# Nanobody swaps against a heavy metal-responsive regulator

A phenylalanine on a target helix sits at the heart of this site, with leucines and several charged side chains around it. The target is a heavy metal-responsive transcriptional regulator from Acidobacteriota, and the binder is a nanobody. Every structure and outcome here is computed, with nothing measured in a lab.

Target sequence: MVEPALQIGEVSMRADVSVDTVRYYEKRKLIHSVSRTSGGFRLFKSHTVEQIRFIKQAQELGFSLDEIRDLLGSGSAEECQKVRDLLGQKISEVNEQIRKMKAFKKTLSHHLTACDNELEQNGQNANCPAFFEIKRGNK

Starting nanobody: QVQLVESGGGLVQAGDSLRLSCAASGRTGGIFYMGWFRQAPGKERERVASIFLFFGITDYADSVKGRFTISRDNAKRTLYLQMNTLKPEDTAVYYCAAYSYFDEDYWGQGTQVTVSS

Numbering runs sequentially along each chain, without an antibody scheme. The central phenylalanine is target F54, and the binder has an F54 of its own. Each step applies swaps to the incumbent, the best binder so far.

## Step 1: F32L and D59G

Binder F32, in CDR1, rests against target H47, E50, Q51 and F54, while D59, in CDR2, forms a salt bridge with target R53. With leucine and glycine in their places, the design scores below the incumbent and is dropped. Its placement is uncertain, and the loss cannot be divided between the swaps.

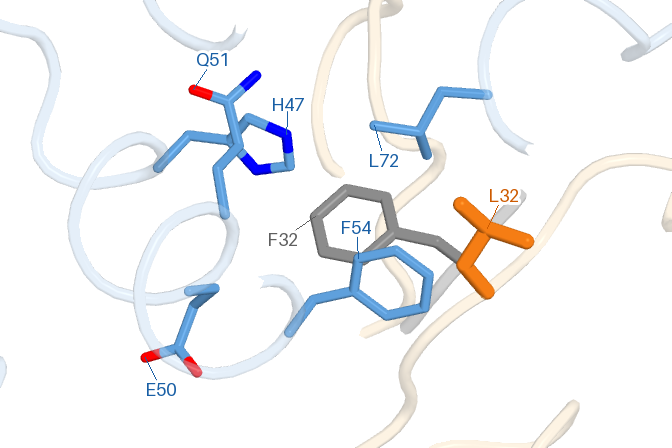
F32L beside target H47, E50, Q51 and F54, with the old side chain gray, the new one orange and the target's residues blue. The close-ups each come from a single predicted structure, whose polar contacts are dashed; the text follows the consensus of the predictions, so the two can differ.

## Step 2: F32W

Tryptophan replaces the same binder ring against target H47, E50, Q51 and F54. This variant scores below the incumbent. No reliable pose emerges, but the larger ring may fit poorly against that stretch of helix.

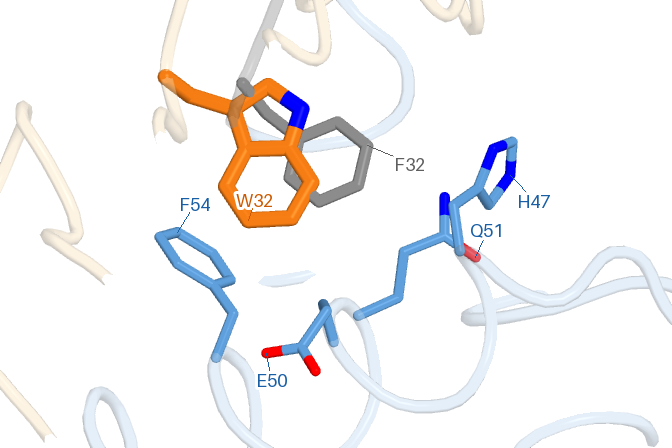
F32W with target H47, E50, Q51 and F54.

## Step 3: F32L

The leucine swap now comes alone, removing the ring that meets target H47, E50, Q51 and F54. It scores far below the incumbent and cannot be placed with confidence. Since tryptophan also loses, the site probably suits a flat ring of phenylalanine's size. The contacts do not explain why the loss is smaller with D59G present.

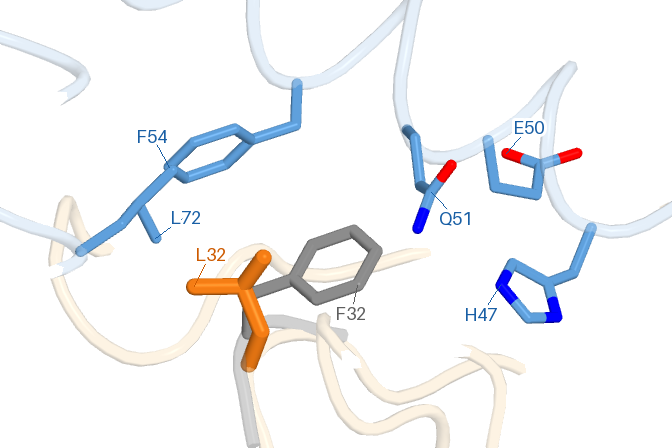
F32L among target H47, E50, Q51, F54 and L72.

## Step 4: Y99D and F102Y

In CDR3, binder Y99 lies against target H47 and E50, and binder F102 only grazes target G73 and S74. Swapping them to aspartate and tyrosine gives a design that scores far below the incumbent, with no dependable pose. An acid near target E50 could be repelled, though neither swap is isolated.

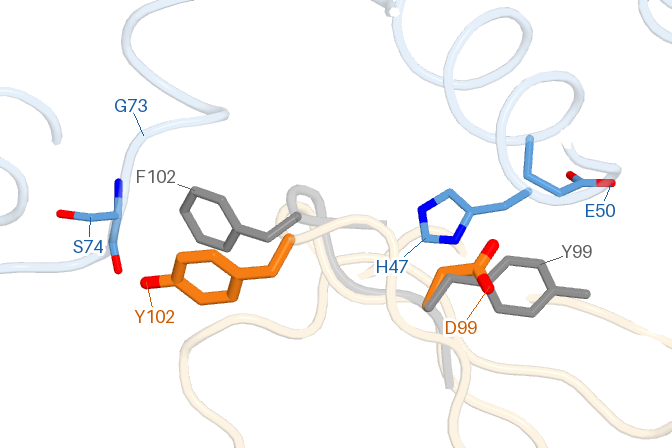
Y99D and F102Y laid onto the earlier design's pose, with target H47, E50, G73 and S74.

## Step 5: F55Y

This swap adds a hydroxyl to binder F55, a CDR2 ring nestled among target F54, A58, L61 and F63. The result scores far below the incumbent. Its geometry is unresolved, but burying a polar group among those nonpolar side chains is plausibly costly.

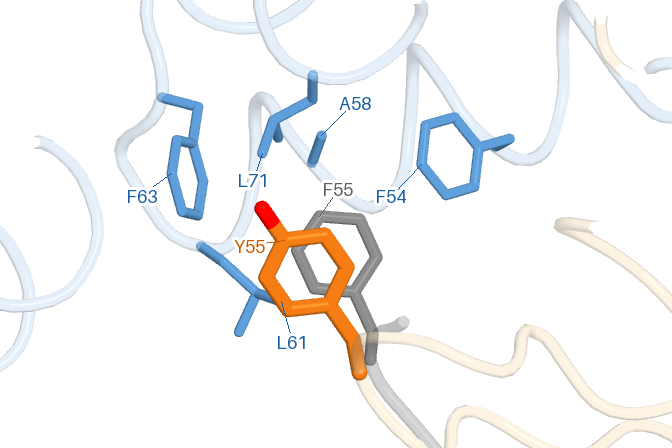
F55Y overlaid on the earlier design's pose, near target F54, A58, L61 and F63.

## Step 6: I57T

Binder I57, in CDR2, leans on target Q57 and is swapped for threonine. The variant scores above the incumbent and replaces it. Threonine keeps the contact and adds a hydrogen bond to target Q57, which likely accounts for the gain: it is branched like isoleucine but offers the amide a polar partner. Nearby, binder F55 takes over from binder F52 against target Q57 and loses touch with target F63.

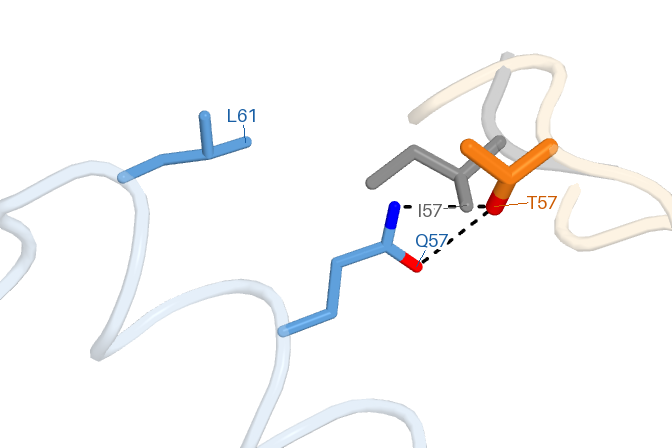
I57T with target Q57 and L61.

## Step 7: F55E and Y101W

Glutamate replaces binder F55, now against target F54, Q57, A58 and L61, and tryptophan replaces CDR3's Y101, which touches target L72. Together they score below the incumbent, and neither is kept.

The pose shifts. Binder E55 hydrogen bonds to target Q57, while binder W101 bonds to the backbone of target L30 and meets target Q51, F54, I55 and L72. Binder F32 comes away from target E50 and F54. Lost packing at binder positions 55 and 32 may outweigh whatever the tryptophan adds.

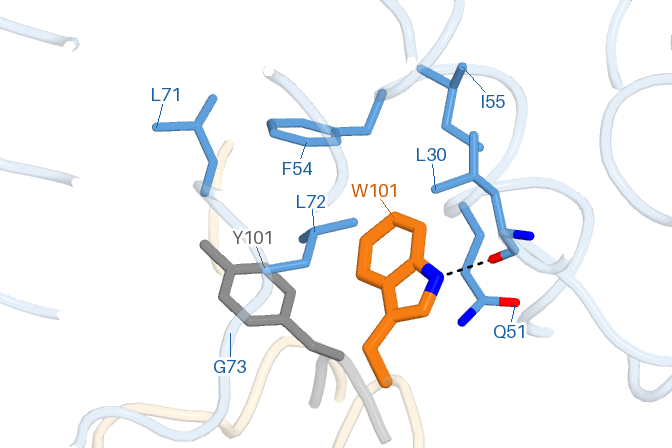
Y101W with target L30, Q51, F54, I55 and L72.

## Step 8: Y99K

Lysine takes the place of binder Y99 against target H47 and E50. The design scores far below the incumbent, and its position on the target is unclear. Although lysine could in principle pair with target E50, variants with either charge here lose, suggesting that the ring's packing matters more.

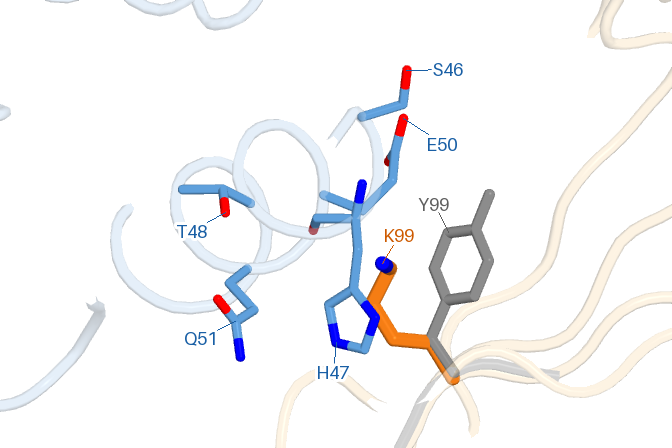
Y99K laid onto the earlier design's pose, beside target H47, E50 and Q51.

## Step 9: F54Y and D59Y

Two CDR2 residues become tyrosine: F54, which sits among target F54, F63, L71 and L87, and D59, the partner of target R53. This pair scores far below the incumbent and yields no trustworthy pose. A hydroxyl in a greasy pocket, the missing salt bridge, or both could be responsible.

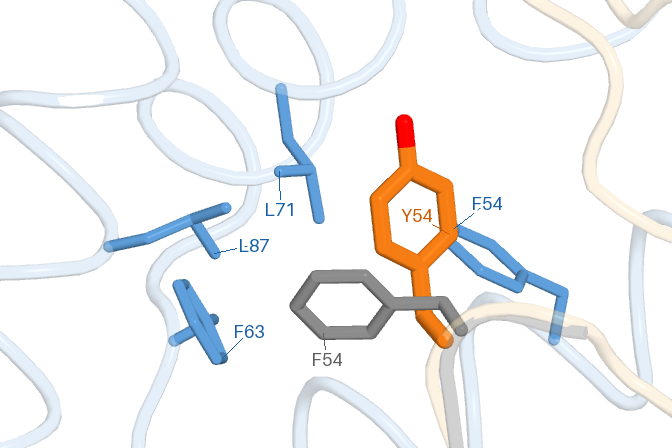
Binder F54Y with target F54, F63, L71 and L87.

## Step 10: F55S

Binder F55, in contact with target F54, Q57, A58 and L61, becomes serine. The swap scores far below the incumbent, leaving the complex poorly defined. A small polar side chain presumably cannot cover this mostly hydrophobic patch.

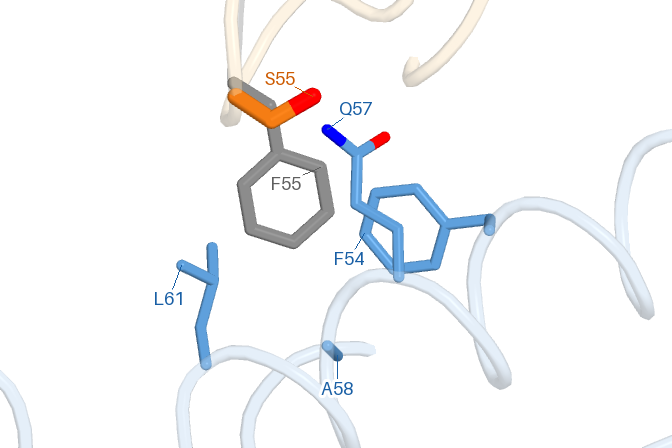
F55S superimposed on the earlier design's pose, with target F54, Q57, A58 and L61.

## Step 11: E104D

Binder E104, in CDR3, only brushes target H47, and aspartate shortens it by one carbon. Scoring above the incumbent, this design is carried forward. Binder D104 forms a salt bridge with target K45, while binder D105 gives up its own. The shorter acid may meet the lysine more comfortably, but an exchanged bridge only partly explains a gain.

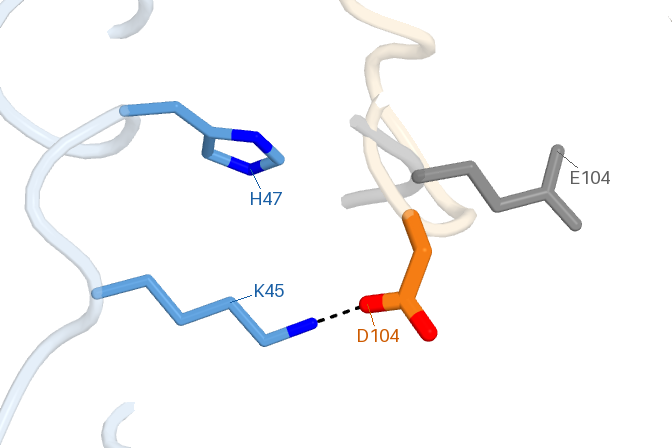
E104D with target K45 and H47.

## Step 12: F55A and D105G

Alanine replaces binder F55 against target F54, Q57, A58 and L61. Glycine replaces CDR3's D105, which touches and hydrogen bonds to target H47. The combination scores far below the incumbent, without a settled pose. Losing the ring would fit the other results at position 55, though D105G may contribute.

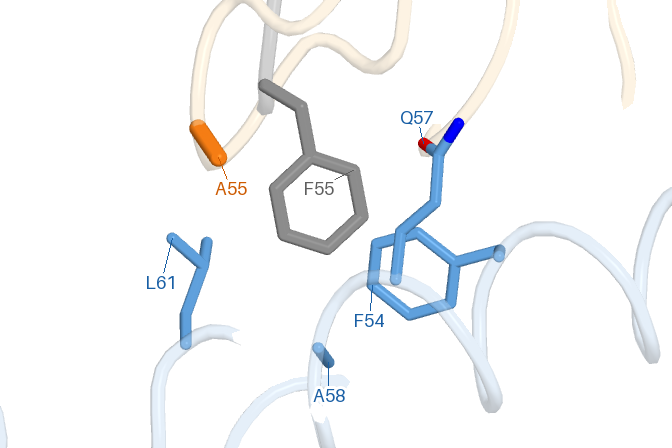
F55A with target F54, Q57, A58 and L61.

## Step 13: Y101W and D103G

In this incumbent, binder Y101 contacts target L30, Q51 and L72, hydrogen bonds to the L30 backbone, and bonds through its own backbone to Q51. Binder D103 just skims target H47. With tryptophan and glycine at these positions, the design scores above the incumbent and succeeds it.

Binder W101 keeps those hydrogen bonds and lies against target Q51, F54, I55 and L72. Binder G103 makes little contact, and binder D104 loses its bridge to target K45. The broader ring probably fills the hydrophobic surface better, but glycine may also relax the loop, so the credit stays with the pair.

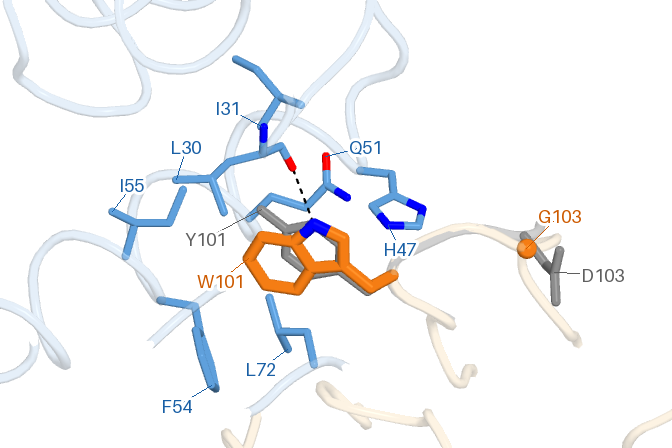
Y101W and D103G with target L30, H47, Q51, F54, I55 and L72.

## Step 14: Y33R

Binder Y33, in CDR1, rests on target E50 and becomes arginine. The variant scores far below the incumbent. Arginine keeps the contact and even forms a salt bridge with E50, but binder F32 loses target H47 and binder F52 loses target E50. The charge pair apparently fails to repay the disturbance to neighboring rings.

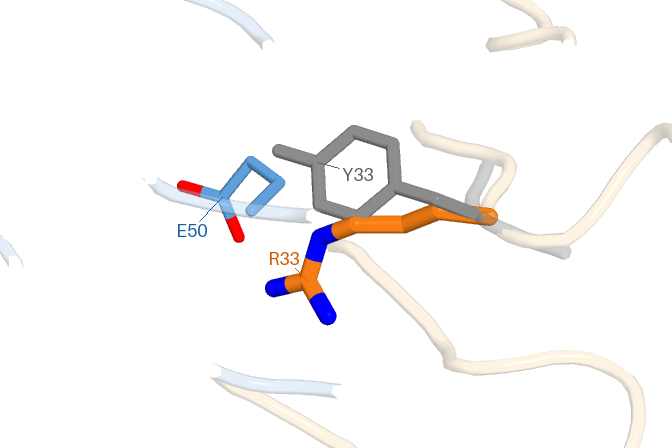
Y33R with target E50.

## Step 15: W101G

Glycine removes the binder side chain that meets target Q51, F54, I55 and L72 and bonds to the backbone of target L30. This design scores below the incumbent. Position 101 retains only its backbone hydrogen bond to target Q51. New contacts may cushion the loss: binder G30, F32 and F102 reach target S74, L72 and G73, respectively.

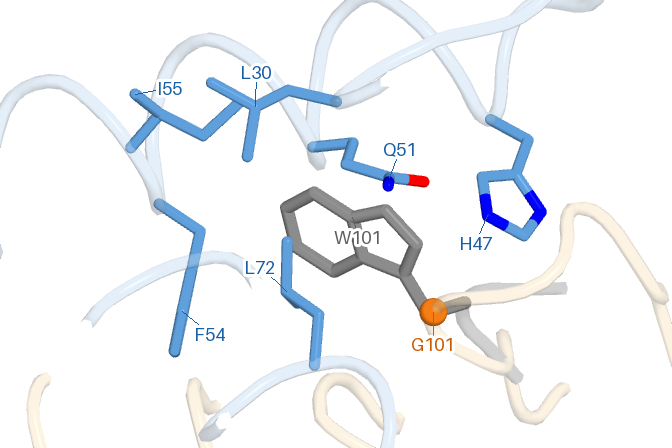
W101G with target L30, Q51, F54, I55 and L72.

## Step 16: F54S

Serine replaces binder F54 in the pocket lined by target F54, F63, L71 and L87. It scores far below the incumbent. The serine touches only target F54, so the likely cost is a hydrophobic pocket left largely empty.

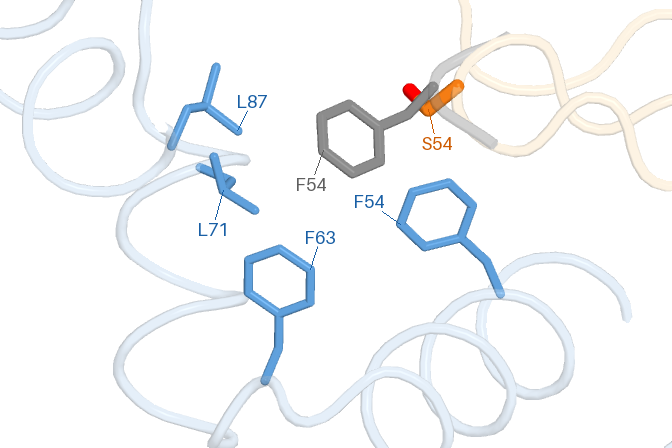
Binder F54S with target F54, F63, L71 and L87.

## Step 17: W101L

Binder W101, spanning target Q51, F54, I55 and L72, becomes leucine. The result scores far below the incumbent. Leucine reaches only target L72, and the hydrogen bonds to target L30 and Q51 disappear, although the backbone of binder G103 gains one to target K45. Size alone cannot explain why glycine loses less; perhaps its flexibility preserves the bond to target Q51 and lets the loop find other contacts.

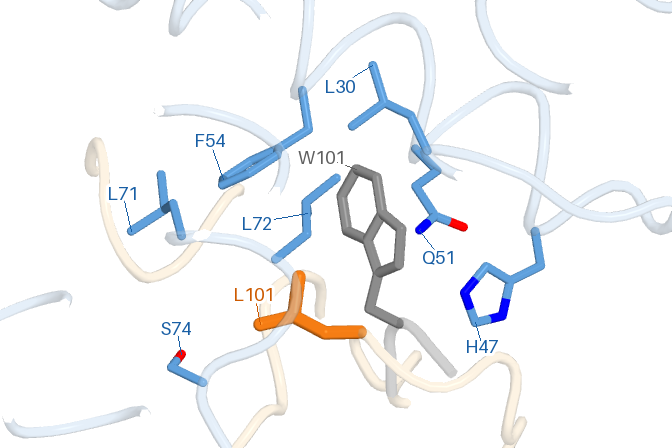
W101L with target L30, Q51, F54 and L72.

## Step 18: F55S and D105S

Serines replace binder F55, against target F54, Q57, A58 and L61, and binder D105, which hydrogen bonds to target H47 and once again bridges to target K45. The design scores far below the incumbent and has no credible placement. F55S alone is very costly in step 10, so this says little about D105S.

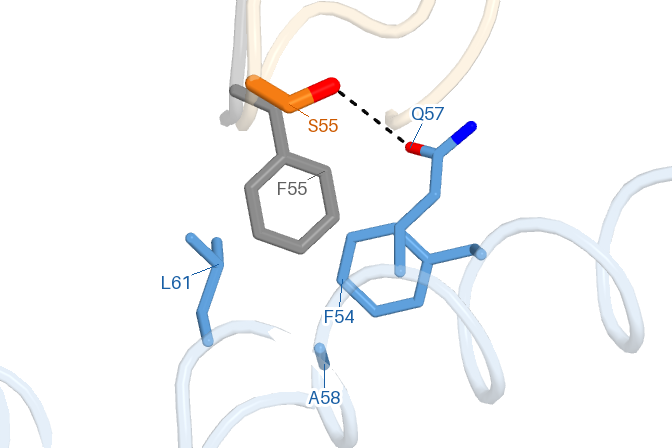
F55S with target F54, Q57, A58 and L61.

## The design with I57T, Y101W, D103G and E104D

The incumbent from step 13 is the best overall. It scores far above the starting nanobody, and its predicted interface carries moderate confidence.

Final nanobody: QVQLVESGGGLVQAGDSLRLSCAASGRTGGIFYMGWFRQAPGKERERVASIFLFFGTTDYADSVKGRFTISRDNAKRTLYLQMNTLKPEDTAVYYCAAYSWFGDDYWGQGTQVTVSS

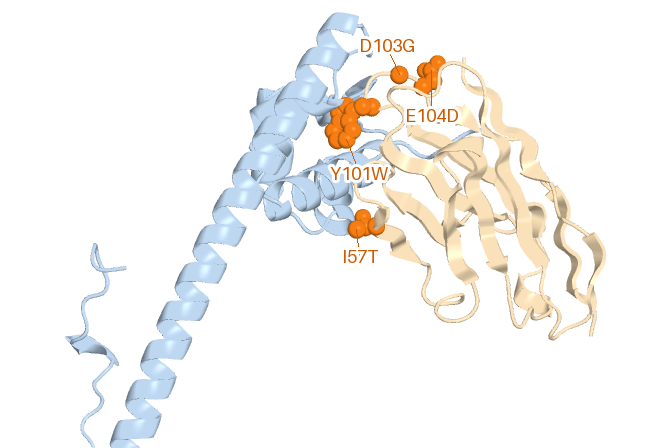
The whole final complex, with the target pale blue, the binder pale orange and the changes I57T, Y101W, D103G and E104D as orange spheres.

## What this target wants from a binder

The predictions favor a cluster of aromatic rings around target F54. Phenylalanine leads everything tried at binder positions 32, 54 and 55, where it lies along the helix, fills the leucine-lined pocket and covers the patch at target A58 and L61, respectively. At binder 101, tryptophan combines broad packing with hydrogen bonds and outranks glycine and leucine, though its advantage over tyrosine appears only alongside D103G. Tyrosines at binder 33 and 99 are favored against target E50.

At the rim, the predictions favor short polar side chains: threonine at binder 57 for target Q57, and aspartate over glutamate at binder 104. Binder D105 engages target K45 and H47, but its separate worth is untested, as is that of binder D59.

The swaps to avoid, on these predictions, are those that shrink the core rings, enlarge binder F32, bring polar groups to binder 54 or 55, or trade binder Y33 or Y99 for a charge, even one that complements target E50.